Designing a nanobody against an ESAT-6-like protein

A helical surface that mixes charged and nonpolar side chains poses a chemical problem: a binder must displace water from it without leaving buried polar groups short of partners. The site on this ESAT-6-like protein is such a surface.

The target sequence is: MSHSADRTAVNYDTVTQAASDVRNTAKNLSEQLETLMRRVKAVAETWEGEAKVAYADIQRDSSEQMDQMTHKLARIAKLLDDSVVGYQDTDQGNAARFRMLMG

The starting binder, a nanobody, is: QVQLQESGGGLVQAGGSLRLSCAASGRTDSIYLMGWFRKAPGKEREFVAAINLGIELEYYADSVKGRFAFSRDNAKNTVYLQMNSLKPEDTAVYYCVASDEALYNKFLRGEDLYWGQGTQVTVSS

Numbering runs sequentially along each chain, not by an antibody scheme. Every structure and effect here comes from computational prediction, not measurement. Each variant is built on the best design so far and compared with it; replacements are always in the binder.

The binder's N105, in CDR3, hydrogen-bonds to the target's S63 and D67. Is N105K a gain, a loss or a wash? A predicted loss, so asparagine stays. The variant has no reliable modelled placement. Lysine could pair with an aspartate, but probably cannot reproduce the short amide's hydrogen bonds.

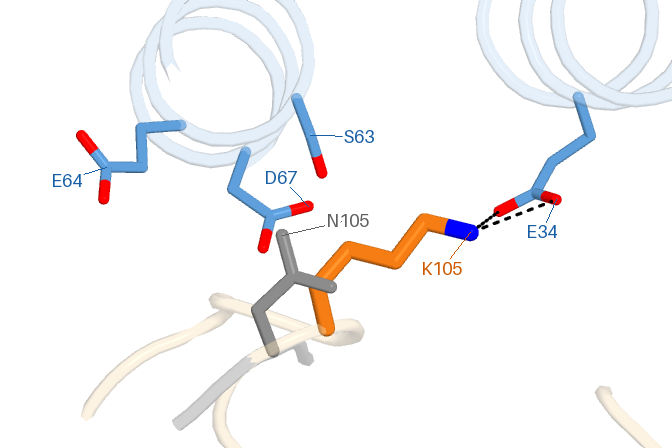
N105K near the target's S63 and D67, with the old side chain gray, the new one orange and target residues blue. Throughout, dashed lines are the polar contacts of just the one model drawn; the description keeps to bonds found in a majority of the models.

The binder's A102, in CDR3, rests against the target's H71 and hydrogen-bonds to it through its backbone. Is A102L likely to hurt the interaction? Yes, it is predicted to, and alanine stays. No convincing binding arrangement emerges, perhaps because leucine is too bulky for so close an approach.

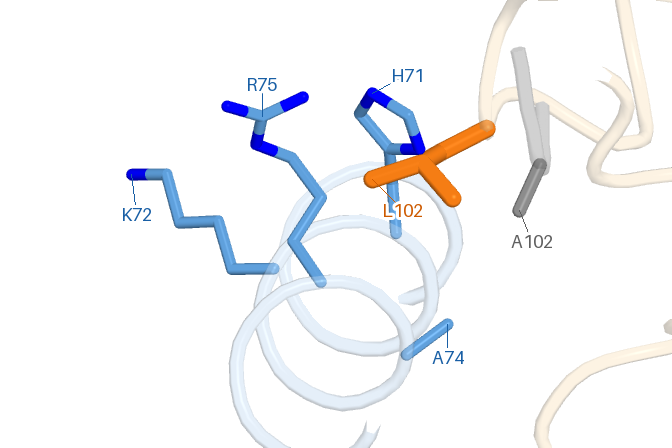
A102L, laid onto the earlier design's pose, near the target's H71 and A74.

In CDR2, the binder's G54 only grazes the target's R23 and A74. Does G54A reduce affinity? No, it raises predicted affinity and is carried forward. A54 packs against A74, and its backbone hydrogen-bonds to R23. The added methyl may fill a small gap while steadying the loop.

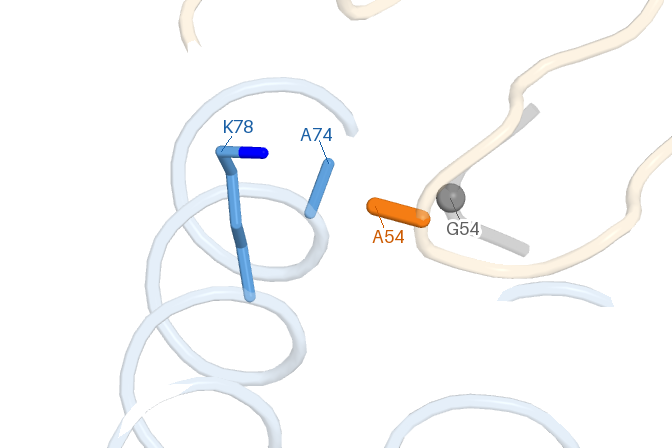
G54A near the target's A74 and K78.

Next door, the binder's I55 contacts the target's R23, A26 and A74. How should I55L rank against the best design so far? Above it in predicted binding, so leucine is adopted. It keeps those contacts and adds T70 and L73. Branching farther from the backbone probably helps it reach into this largely nonpolar patch.

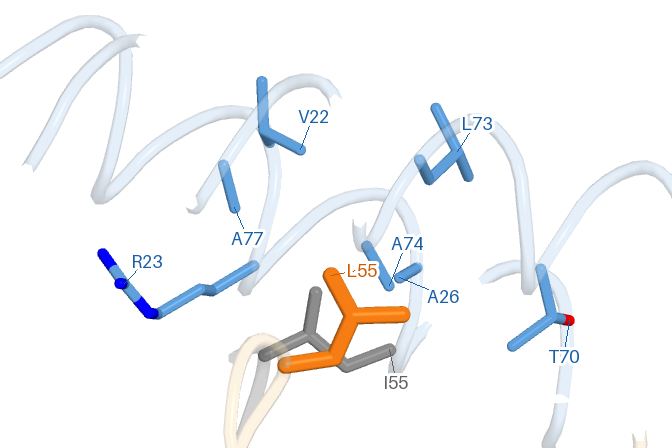
I55L among the target's R23, A26, T70, L73 and A74.

The binder's Y32, in CDR1, now lies against the target's A74, R75 and K78, while E56 in CDR2 forms a salt bridge with R23. In CDR3, L103 contacts the target's D67, Q68 and H71, and F107 has no steady partner. Are Y32F, E56Y, L103K and F107L together a gain, a loss or a wash? A predicted gain, and all four are kept.

F32 adds the target's H71, Y56 packs on R23 without the salt bridge, K103 retains D67 and H71, and L107 still has no steady partner. Elsewhere, the binder's E101 gains contact with H71, N105 packs on S63, and the K106 backbone bonds to D67, though L55 loses T70. Closer seating around the target's H71 and D67 may explain the gain, but no single replacement can be credited.

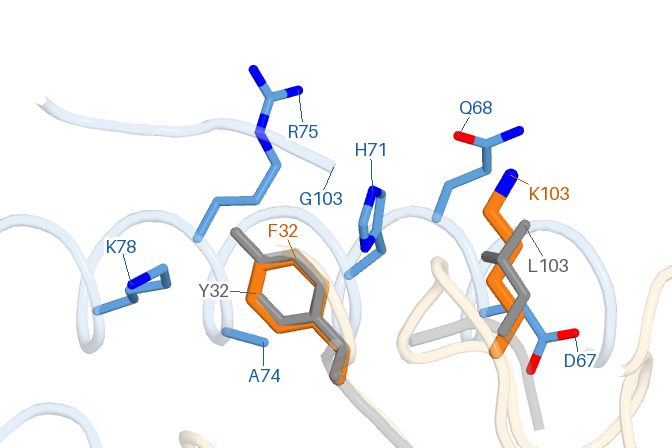
Y32F and L103K near the target's D67, H71, A74, R75 and K78.

The binder's F32 now spans the target's H71, A74, R75 and K78. Would F32H weaken the interaction? Yes, according to the prediction, so it is dropped. Histidine only brushes H71, A74 and R75. Its smaller, more polar ring probably covers this surface less well.

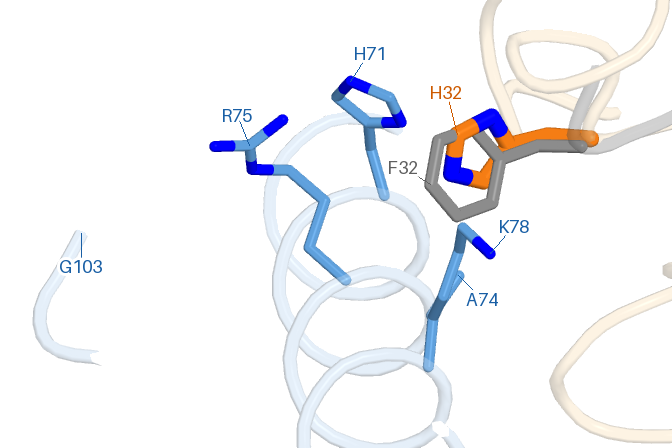
F32H near the target's H71, A74, R75 and K78.

Does F32Y, restoring tyrosine against those same target residues, reduce affinity? No, predicted affinity stays about the same, and F32 remains. Tyrosine keeps all of phenylalanine's contacts, suggesting that the ring matters and the hydroxyl is incidental. Y32F alone is thus an unlikely source of the earlier gain.

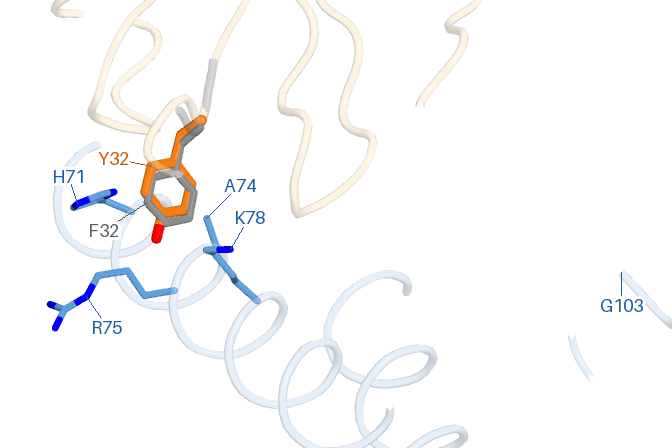
F32Y near the target's H71, A74, R75 and K78.

The binder's Y56 contacts the target's R23, L57 in CDR2 contacts A26 and K27, E101 in CDR3 contacts H71, and K103 contacts D67 and H71. Where should a variant with Y56N, L57I, E101D and K103G rank? Below the best design so far in predicted binding, so none is kept. I57 holds its contacts, but N56, D101 and G103 hardly reach the target. Shortening these side chains plausibly costs packing, though their effects cannot be separated.

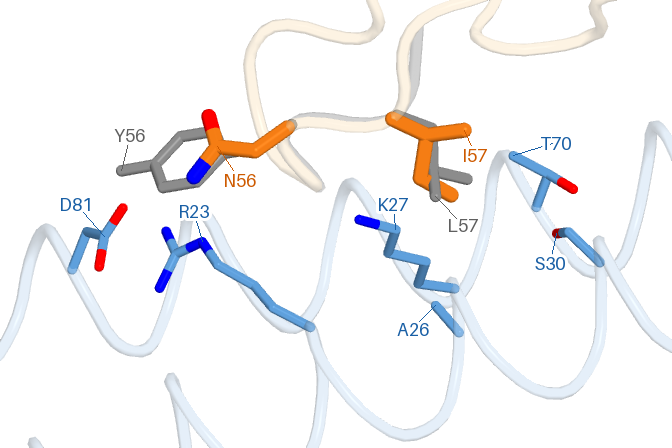
L57I and Y56N near the target's R23, A26 and K27.

The binder's F32 covers the target's H71, A74, R75 and K78, Y56 meets R23, and E101 and A102 both meet H71. Are F32W, Y56S, E101Q and A102I together a gain, a loss or a wash? A large predicted loss, and the set is discarded. The binder shifts: W32 loses K78, S56 and Q101 lack steady contacts, and I102 packs on T70 and H71 without the backbone hydrogen bond. The binder's K103 also leaves D67 and H71, and N105 stops packing on S63. Crowding at 102 would fit the A102L result, but any of the four could contribute.

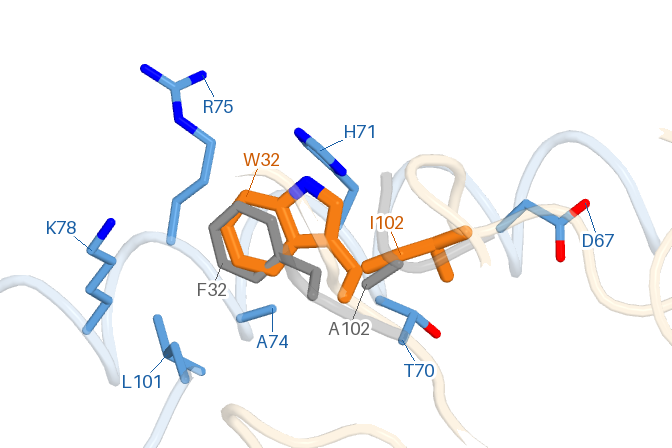
F32W and A102I near the target's T70, H71, A74 and R75.

Is F32Q, removing the binder's ring from the target's H71, A74, R75 and K78, likely to hurt? Yes, the predicted damage is large, and F32 stays. Glutamine makes only glancing contact with H71 and A74. A flexible polar chain seems a poor substitute for a broad nonpolar face.

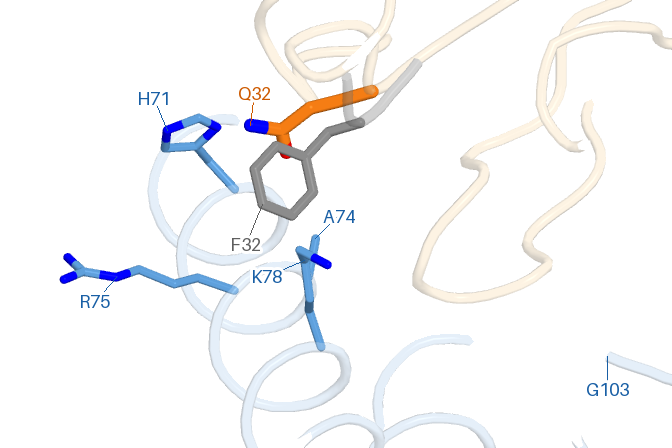
F32Q near the target's H71, A74, R75 and K78.

The binder's N105 packs on the target's S63 and D67, bonding to D67 through both side chain and backbone. Does N105R reduce affinity? Yes, predicted affinity falls sharply, so it is rejected. As with lysine, no dependable pose is found. Fit apparently matters more here than opposite charge.

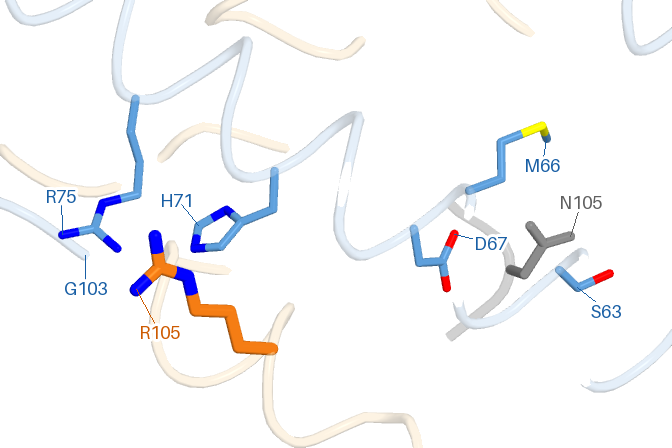
N105R, laid onto the earlier design's pose, near the target's S63 and D67.

In CDR3, the binder's D100 scarcely touches the target's H71. How should D100G rank? About level with the best design so far in predicted binding, and D100 is retained. Glycine is just as marginal a contact, suggesting that this side chain contributes little.

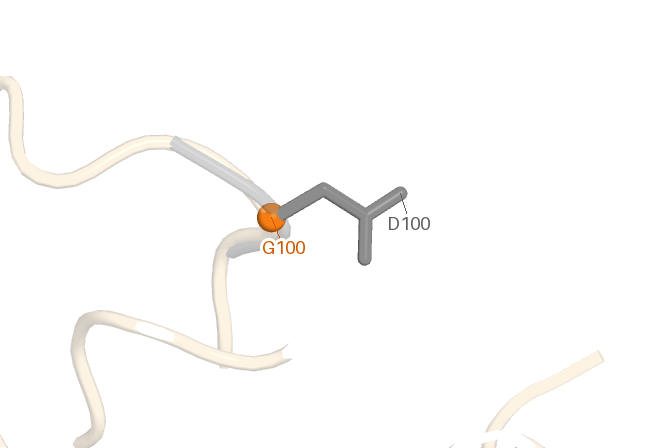
D100G, with no target residue close enough to be drawn.

The binder's A102 still packs on the target's H71 and bonds to it through the backbone. Is A102Y a gain, a loss or a wash? A large predicted loss, so alanine stays. Y102 contacts H71 and A74, but the hydrogen bond disappears and the binder moves. Its L55 regains T70, while F32 loses H71, A74 and R75. Tyrosine probably wedges into the space that F32 needs.

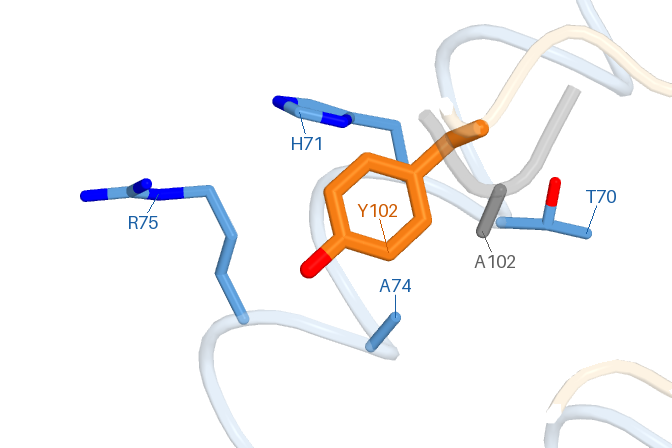
A102Y near the target's T70, H71, A74 and R75.

The binder's Y56 lies against the target's R23. Would Y56R harm the interaction? Yes, it is predicted to do so severely, and tyrosine stays. The binder has no trustworthy placement. Repulsion between the arginines is a plausible cause, since both glutamate and tyrosine are accommodated here.

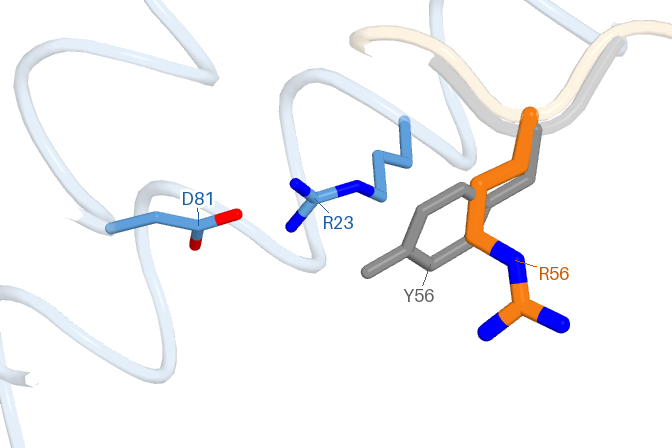
Y56R, laid onto the earlier design's pose, near the target's R23 and D81.

The binder's D29, in CDR1, skims the target's K78, and D100 skims H71; L55 packs on R23, A26, L73 and A74, and Y56 on R23. Do D29G, L55K, Y56F and D100L together reduce affinity? Yes, predicted affinity drops steeply, and none is adopted. No credible pose remains. Putting lysine into a largely nonpolar patch beside the target's R23 is a likely culprit, but it is not tested alone.

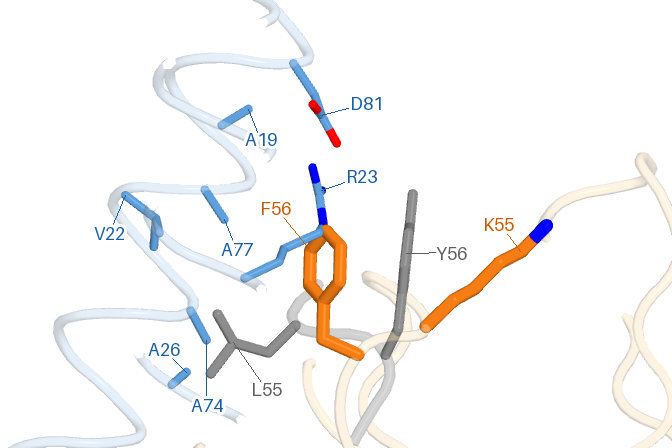
L55K and Y56F, laid onto the earlier design's pose, near the target's R23, A26 and A74.

The binder's N52, in CDR2, lightly touches the target's T70 and A74, while F32 covers H71, A74, R75 and K78, L55 covers R23, A26, L73 and A74, and N105 bonds to D67. Where should a variant with F32L, N52H, L55P and N105L rank? Far below the best design so far in predicted binding, so it is set aside. Its placement is too uncertain to read contacts. Losing the ring, constraining CDR2 with proline and removing the amide could each contribute.

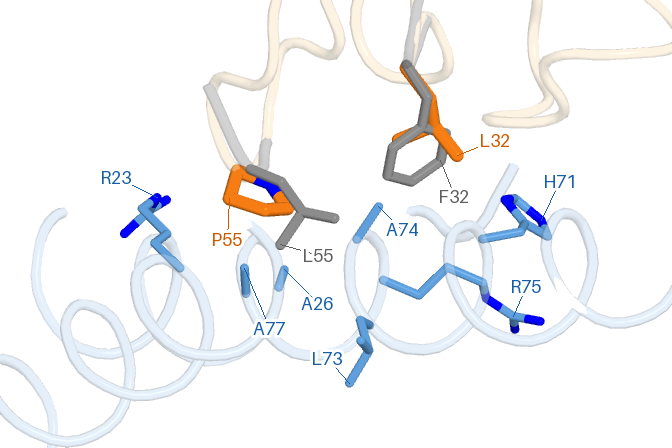
L55P and F32L, laid onto the earlier design's pose, near the target's R23, A26, H71 and A74.

The best design overall carries Y32F, G54A, I55L, E56Y, L103K and F107L. It is predicted to bind far better than the starting design, although its modelled interface is only moderately confident.

Its sequence is: QVQLQESGGGLVQAGGSLRLSCAASGRTDSIFLMGWFRKAPGKEREFVAAINLALYLEYYADSVKGRFAFSRDNAKNTVYLQMNSLKPEDTAVYYCVASDEAKYNKLLRGEDLYWGQGTQVTVSS

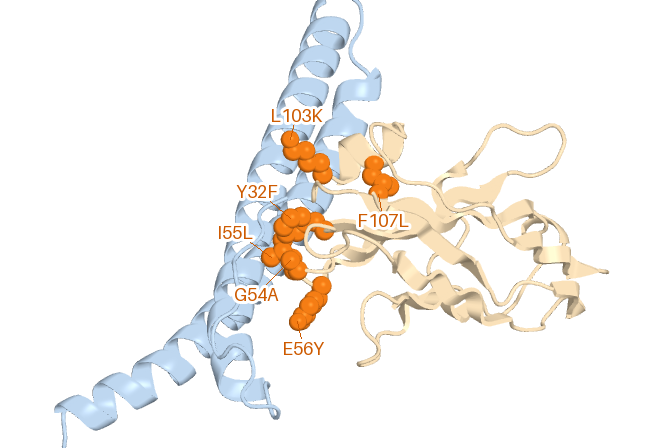
The whole final complex, with the target pale blue, the binder pale orange and side chains that differ from the start as orange spheres.

The predictions favor phenylalanine or tyrosine at binder position 32, lying across the target's H71, A74, R75 and K78. In CDR2, they favor alanine at 54 and leucine at 55 against the patch formed by the target's R23, A26, L73 and A74. The binder's Y56 and L57 extend that packing over R23, A26 and K27, although neither is shown to be the best choice.

In CDR3, the predictions favor a small alanine at 102 beside the target's H71 and asparagine at 105 beside D67. The binder's Y104 and K106 add backbone hydrogen bonds to D67, while E101 and K103 add packing around H71. The binder's R109 sits near the target's R60, a pairing of like charges that remains untested. The changes to avoid, on these predictions, are histidine or glutamine at binder position 32, arginine at 56, bulk at 102 and long positive side chains at 105.